# Fitting a helical minibinder to a single-stranded DNA-binding protein

A sheet that mixes exposed aromatic rings with lysines and arginines poses an awkward chemical problem: a partner must cover nonpolar surface while accommodating charges right beside it. Here the sheet belonged to a Sphingobacterium single-stranded DNA-binding protein, and the partner was a 67-residue helical minibinder.

Target: MQHLTARVTQDARVKTFENGRSVVNFKVVKNRYYKNKEGKRIEQAEFFQCSYWRTAKIAPYITKGQVVELLGEPSADCYIGIDGKPVPVMRLKVNEIIFHSAQKKAEEKSTDNTNKNTAESSDDLPF

Starting binder: SEFERELEERFERQWPRLYFPLEQLAARRGLTDPFSPEGMSPEAQARYRQFDRDMDRFYLEMKRRFQ

Folding the sequences together gives this model.
């Protein structure tokens, strides 16, 4: 089980099967930064292919640029690219998703929430 | 259930085999998002639709097998 904080690189994609079972797929990046001897910032990026099978209801909130906290089962694989070279792939089968920045946004809006329909709150959800 | 476990395993194995070629096709055009309108070239769309059909066919096979 791996715990990871990362940024979503693209909006989530959803596949729904005939019986209603759904999978949510998205990609995240975790950036590391350090400075070399000359003070230049060096960036290293790690990408994870994520899948989430528990519900499709969260997919609209997994959007490009979101920072998410993930708990899931990691695996590594390797695929041959179109140029014939091997490409490593990190996969994460996600069990839990937490949206850190949405928590602050929800607190700013809490004064209105007592009267609203749940269907009307999608723009303002705290993910 | 074993039906759900086998469906998940097949999808998990096959999604990167779709996604990675789409990402490479987008990269050839200088794009980082294979699912953007610009990234979804006719070839990328055809690959995605074929993947989608293959997964639906596998689902139906498993439904028949576990009925």
């Amino acid at each position: 089980m791996q715990h990871l904080t990362a940024r979503v690189t693209q909006d989530a994609r959803v596949k729904t099967f005939e019986n209603g079972r759904s999978v949510v797929n998205f990609k995240v990046v975790k950036n590391r930064y350090y400075k070399n001897k000359e003070g230049k910032r060096i960036e290293q990026a790690e990408f994870f292919q994520c899948s989430y099978w528990r519900t499709a209801k969260i997919a609209p909130y997994i959007t490009k640029g979101q920072v998410v906290e993930l708990l899931g089962e990691p695996s590594a694989d390797c695929y041959i690219g179109i140029d014939g070279k091997p490409v490593p792939v990190m996969r994460l089968k996600v069990n839990e998703i937490i949206f850190h920045s949405a928590q602050k946004k929800a607190e700013e809006k809490s004064t209105d929430n007592t009267n609203k329909n749940t269907a009307e709150s999608s723009d303002d959800l705290p993910f | 259930s074993e039906f759900e476990r086998e469906l998940e395993e097949r999808f998990e194995r096959q999604w990167p085999r779709l996604y990675f070629p789409l990402e490479q096709l987008a990269a050839r055009r200088g794009l980082t998002d294979p699912f953007s309108p610009e990234g979804m070239s006719p070839e990328a769309q055809a690959r995605y639709r074929q993947f989608d059909r293959d997964m639906d066919r596998f689902y139906l096979e498993m439904k028949r097998r576990f009925q």

Every structure and binding outcome here was predicted, not measured. Each design edited the best binder so far, called the parent.

## 1. p.Glu4Trp + p.Asp56Glu

Carrying p.Glu4Trp + p.Asp56Glu, the binder was predicted to bind worse than the parent. Trp4, in helix 1, still lay against target Arg21. In helix 2, lengthening Asp56 lost its salt bridge to target Lys15 and put the carboxylate near target Glu18, a plausible source of repulsion.

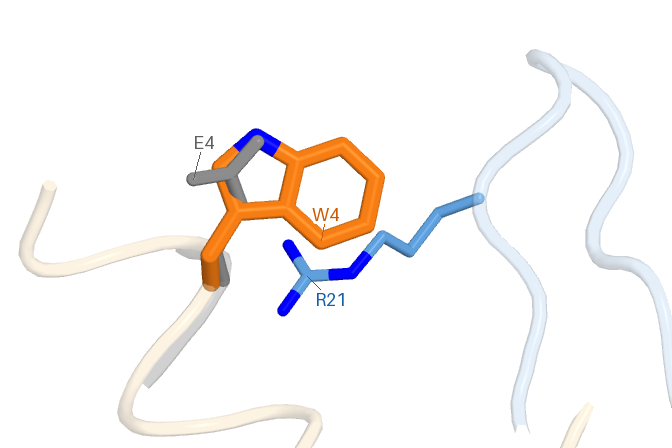
The p.Glu4Trp edit beside target Arg21, with the old side chain gray, the new orange and target residues blue. Throughout, dashed lines are the polar contacts of just the one model drawn; the text follows the consensus of the predictions, so the two can differ.

## 2. p.Phe3Tyr + p.Phe11Ile

With p.Phe3Tyr + p.Phe11Ile, the binder underperformed the parent in prediction. Position 3 was peripheral, but Phe11 had covered target Lys15, Val23, Asn25 and Trp53. Ile11 reached only target Phe17 and Trp53, suggesting that this broad patch suited a flat ring better than a short branch.

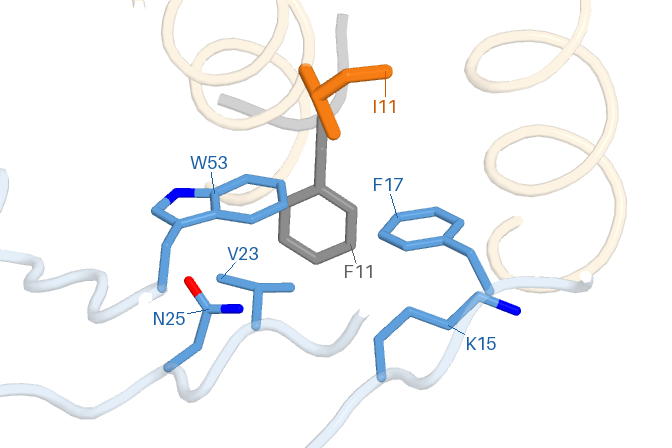
The p.Phe11Ile edit among target Lys15, Phe17, Val23, Asn25 and Trp53.

## 3. p.Tyr19Ser + p.Asp52Trp

All told, p.Tyr19Ser + p.Asp52Trp was expected to bind far more weakly. Tyr19 had spanned target Gln10, Lys27 and Gln49; serine managed only a hydrogen bond to Gln49. Trp52 touched target Lys15 and Phe17 but surrendered the Lys15 salt bridge. Either loss could have mattered, and the starting binder remained the parent.

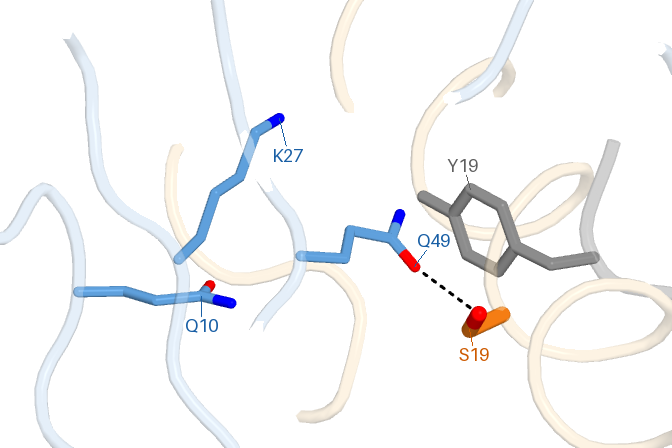
The p.Tyr19Ser edit near target Gln10, Lys27 and Gln49.

## 4. p.Glu4Asp + p.Pro16Ala

Carrying p.Glu4Asp + p.Pro16Ala, the binder was predicted to bind better, and it became the parent. Asp4 added a salt bridge with target Arg21. Ala16 kept contact with target Tyr79 while restoring a backbone NH, which probably steadied helix 1. Binder Glu12 also rearranged, pairing with target Lys93. Neither edit could be credited alone.

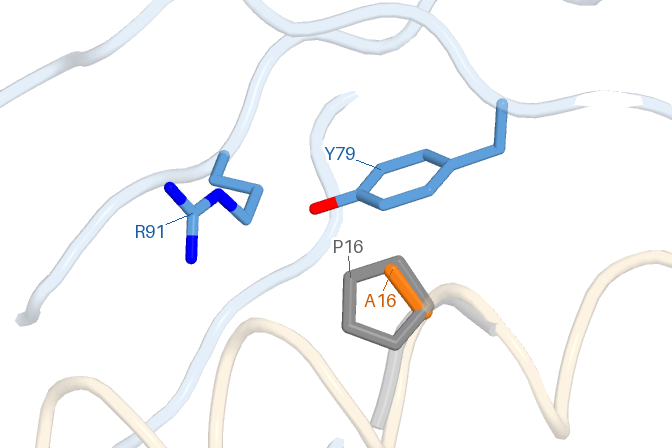
The p.Pro16Ala edit beside target Tyr79 and Arg91.

## 5. p.Phe11Tyr + p.Pro21Ile

The p.Phe11Tyr + p.Pro21Ile design outperformed the parent computationally, and both edits were carried forward. Tyr11 preserved the ring's contacts and added a hydrogen bond to target Asn25. Ile21 only grazed target Ile82, so any benefit there may have come from removing another helical proline.

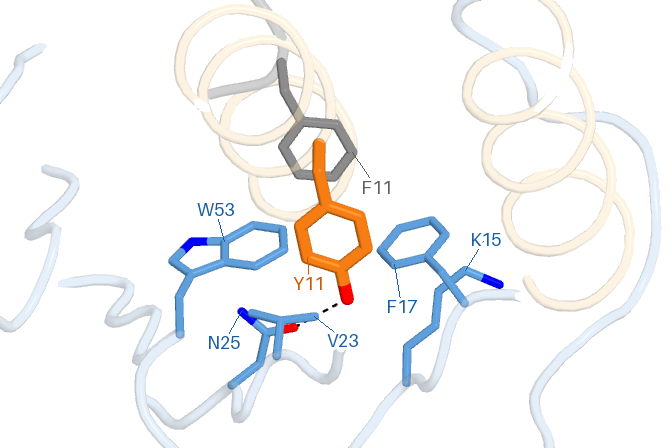
The p.Phe11Tyr edit among target Lys15, Phe17, Val23, Asn25 and Trp53.

## 6. p.Arg53Asn + p.Met55His

Overall, p.Arg53Asn + p.Met55His was predicted to bind more weakly. Binder position 53 had no stable contact either way, while position 55 moved from target Lys15 to Phe17. The binder shifted, and its Tyr11 lost contact with target Lys15. Perhaps the more rigid, polar histidine fitted less well than methionine.

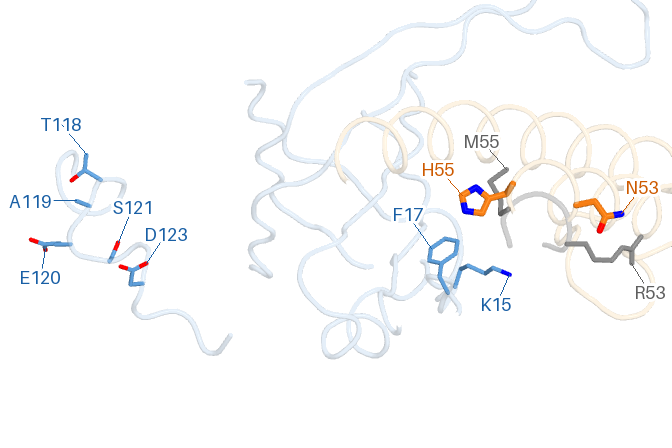
The p.Arg53Asn and p.Met55His edits, with target Lys15, Phe17 and residues from Thr118 to Asp123.

## 7. p.Glu12Asp + p.Gln14His

Carrying p.Glu12Asp + p.Gln14His, the binder was expected to bind like the parent, which was retained. Asp12 hydrogen-bonded to target Ser51 and Trp53 but lacked glutamate's salt bridges to target Arg91 and Lys93, apparently a tolerable trade here. Position 14 stayed off the interface.

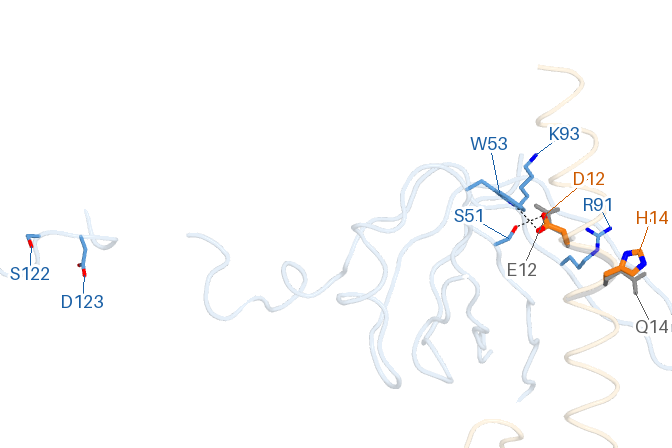
The p.Glu12Asp and p.Gln14His edits, with target Ser51, Trp53, Arg91 and Lys93.

## 8. p.Gln24Asn + p.Asp54Ser

With p.Gln24Asn + p.Asp54Ser, predicted performance matched the parent's, and neither edit was kept. Gln24 had touched target Gly81 and hydrogen-bonded to the Ile82 backbone; the shorter asparagine let go, suggesting that this edge contributed little. Position 54 made no lasting contact.

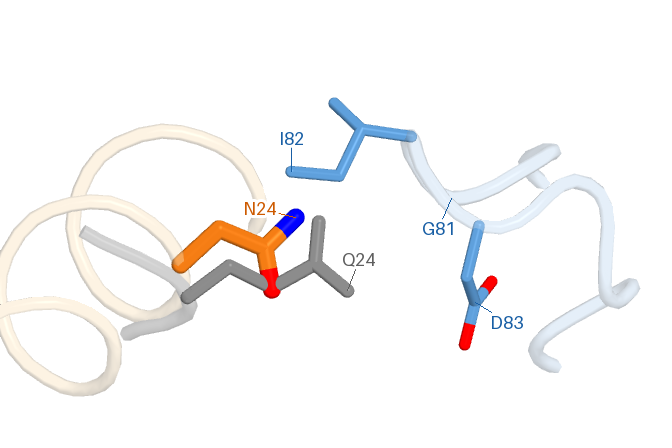
The p.Gln24Asn edit near target Gly81, Ile82 and Asp83.

## 9. p.Arg10Gln + p.Asp54Glu

On balance, p.Arg10Gln + p.Asp54Glu was modelled to bind no differently, so the parent stayed. Neither position engaged the target consistently before or after, which probably explained the tolerance for losing a positive charge.

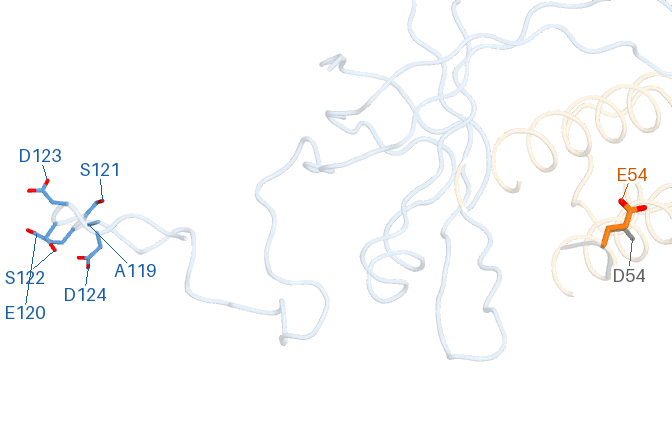
The p.Asp54Glu edit, with target Ala119 through Asp124.

## 10. p.Arg13Lys + p.Tyr59Met

Carrying p.Arg13Lys + p.Tyr59Met, the binder was predicted to bind much like the parent and did not replace it. Lys13 retained a backbone hydrogen bond with target Tyr79 and no longer crowded the like charge of target Arg91. Met59 still touched target Phe17 and Asn19, but lost tyrosine's hydrogen bond to the latter.

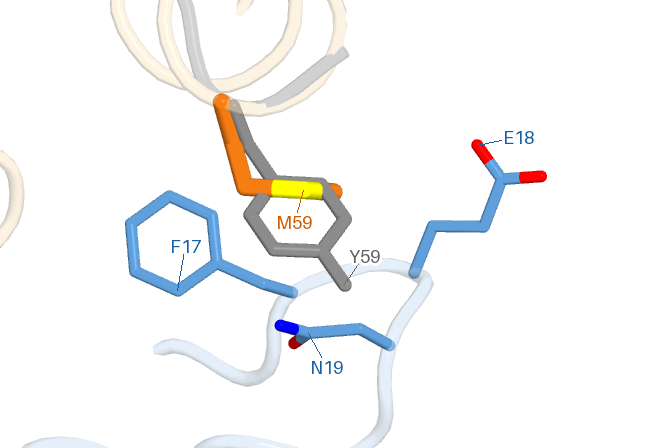
The p.Tyr59Met edit beside target Phe17, Glu18 and Asn19.

## 11. p.Arg13Lys + p.Gln50Arg

The p.Arg13Lys + p.Gln50Arg design performed like the parent in prediction and was set aside. Lys13 again kept the backbone bond with target Tyr79, and position 50 stayed clear of the target. Easing the repulsion from target Arg91 seemed to buy little.

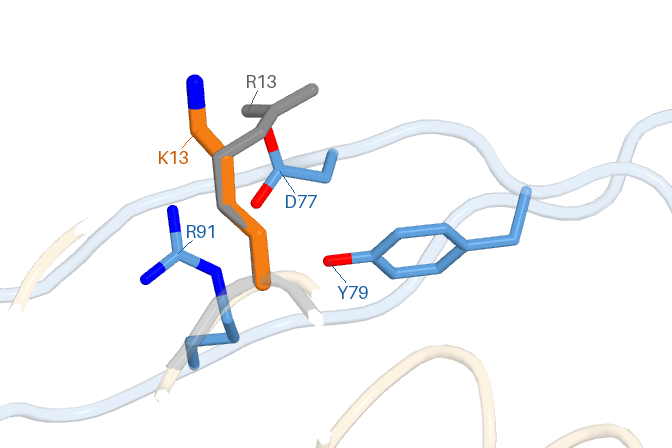
The p.Arg13Lys edit near target Asp77, Tyr79 and Arg91.

## 12. p.Glu12Val + p.Trp15Gln

All told, p.Glu12Val + p.Trp15Gln was predicted to bind far more weakly, and no reliable docking emerged. Valine could not reproduce Glu12's bonds to target Trp53, Arg91 and Lys93. Glutamine lacked the broad indole that had rested against target Arg13 and Asn25. Losing both central contacts together was probably too much.

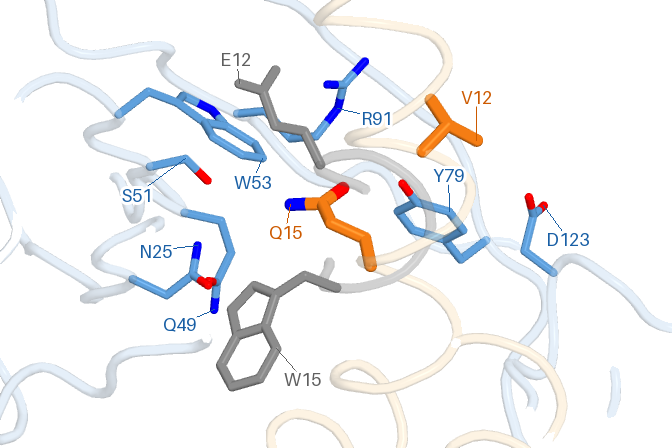
The p.Glu12Val and p.Trp15Gln edits laid onto the parent's pose, near target Asn25, Gln49, Trp53 and Arg91.

## 13. p.Tyr19Arg + p.Phe20Val

Carrying p.Tyr19Arg + p.Phe20Val, the binder was expected to bind better, and it became the parent. Arg19 kept the hydrogen bond to target Gln10 and lay along Lys27 and Gln49, despite the lysine's like charge. Val20 retained target Val87 but released Tyr79 and Gly81. Binder Glu9 gained a salt bridge to target Arg91, and binder Ala16 a backbone hydrogen bond with target Gln49, hinting that the helix had seated better.

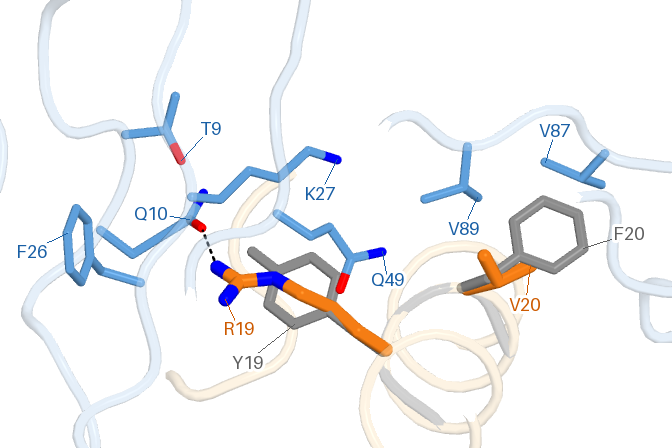
The p.Tyr19Arg and p.Phe20Val edits, with target Gln10, Lys27, Gln49 and Val87.

## 14. p.Glu12Asp + p.Tyr59Met

With p.Glu12Asp + p.Tyr59Met, the binder fell far below the parent in prediction and could not be placed confidently. Each edit had been tolerated earlier, with different companions on the previous parent. Shortening the acid at target Arg91 and Lys93 while removing the ring at target Phe17 may have loosened both helices, or this parent may have been less forgiving.

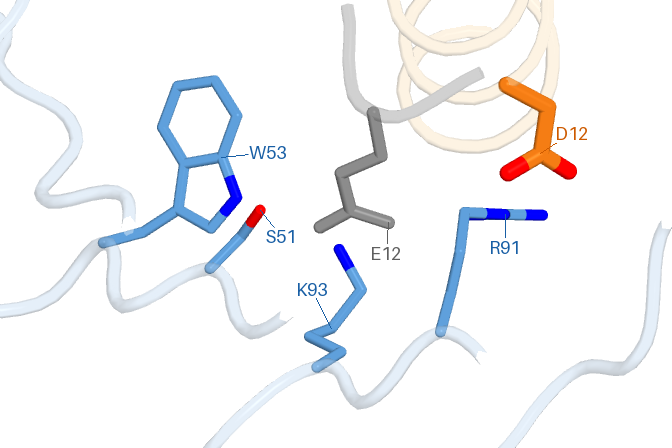
The p.Glu12Asp edit laid onto the parent's pose, beside target Ser51, Trp53, Arg91 and Lys93.

## 15. p.Asp52Glu + p.Tyr59Leu

Overall, p.Asp52Glu + p.Tyr59Leu was computed to bind far more weakly, again without a credible docking. Asp52 had paired with target Lys15 and Tyr59 had touched target Phe17. Both replacements looked conservative, but together they may have disturbed the grip of helix 2.

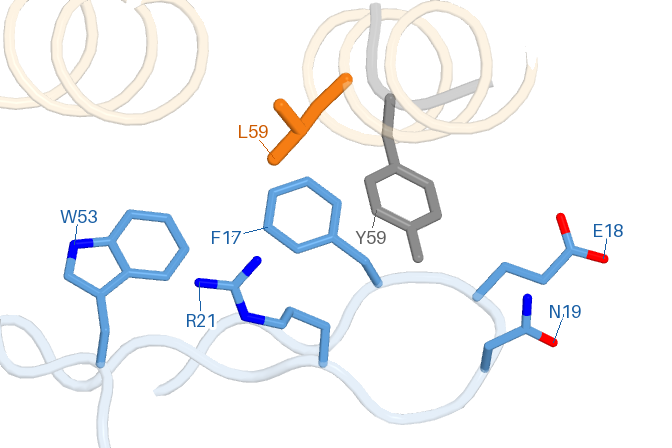
The p.Tyr59Leu edit laid onto the parent's pose, near target Phe17, Glu18 and Asn19.

## 16. p.Leu25Ile + p.Phe35Met

Carrying p.Leu25Ile + p.Phe35Met, the binder was predicted to bind worse than the parent. Ile25 only brushed target Ile82, which leucine had met properly. Met35, in the binder's loop, still touched target Arg13, but without a ring to offer the guanidinium. Either change could have loosened the fit.

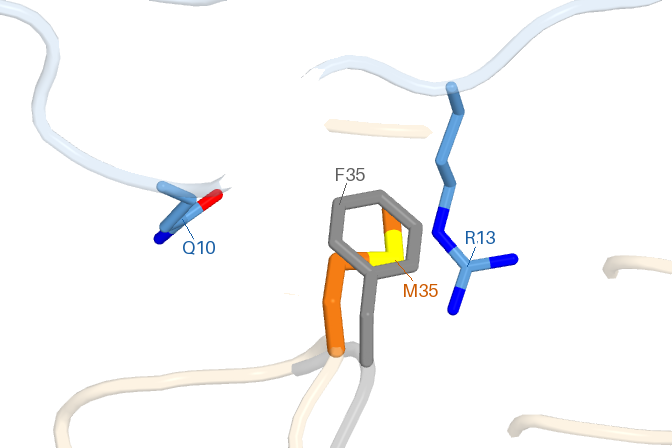
The p.Phe35Met edit near target Gln10 and Arg13.

## 17. p.Arg19Tyr + p.Asp52Glu

The p.Arg19Tyr + p.Asp52Glu design underperformed the parent computationally. Tyr19 still bonded to target Gln10, and Glu52 still paired with target Lys15, so the local contacts explained little. Elsewhere, the links from binder Glu9 to target Arg91 and binder Ala16 to target Gln49 disappeared.

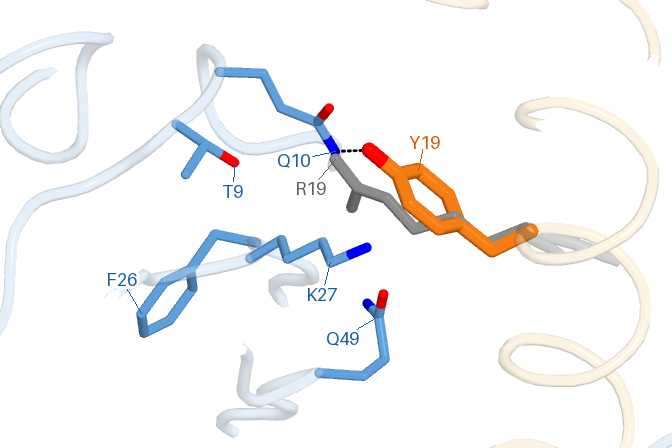
The p.Arg19Tyr edit beside target Gln10, Lys27 and Gln49.

## 18. p.Glu12Lys + p.Ile21Leu

All told, p.Glu12Lys + p.Ile21Leu was expected to bind more weakly. Lys12 gave up the bonds to target Trp53, Arg91 and Lys93 and brought positive charge beside Arg91, the likelier culprit. Leu21 kept contact with target Ile82 and added Gly81.

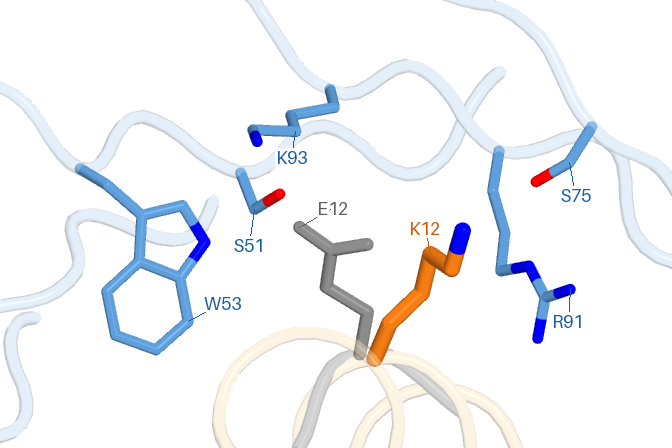
The p.Glu12Lys edit among target Ser51, Trp53, Arg91 and Lys93.

## The best design and what this target wants

Design 13 was the best overall, combining p.Glu4Asp + p.Phe11Tyr + p.Pro16Ala + p.Tyr19Arg + p.Phe20Val + p.Pro21Ile. It was predicted to bind far better than the starting binder, with a confidently modelled interface.

Final binder: SEFDRELEERYERQWARLRVILEQLAARRGLTDPFSPEGMSPEAQARYRQFDRDMDRFYLEMKRRFQ

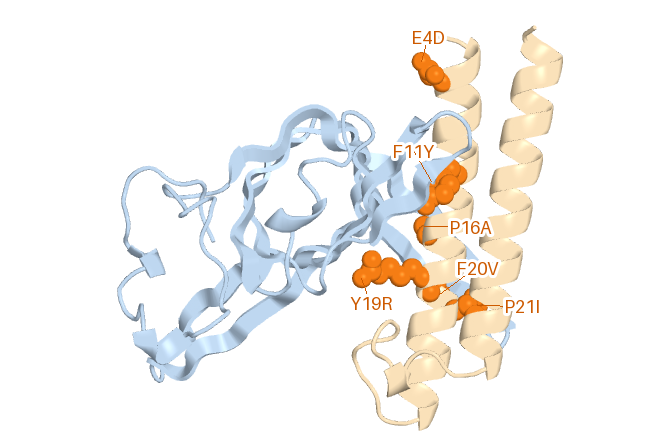
The final complex, with the target pale blue, the binder pale orange and side chains that differ from the start as orange spheres.

Because edits came in pairs, individual preferences remained inferences. The predictions favored an aromatic center in helix 1, with Tyr11 over target Val23, Asn25 and Trp53, and Trp15 beside it. Around this they favored acids facing the target's bases: Asp4 and Glu8 toward Arg21, and Glu9 and Glu12 toward Arg91 and Lys93. Farther along, the binder did best with Ala16 and Ile21 replacing prolines, a long hydrogen-bonding Arg19 reaching target Gln10, and compact Val20 against target Val87.

Beyond helix 1, the predictions favored binder Phe35 against target Arg13, short aspartates at 52 and 56 flanking target Lys15, and Tyr59 against target Phe17. Binder positions 10, 14, 50 and 54 tolerated the changes tried. The choices to avoid were a non-acidic residue at 12, smaller side chains at 11 or 15, serine at 19, replacing either Lys15-facing aspartate, and altering contacts in both helices on the assumption that edits tolerated separately would be tolerated together.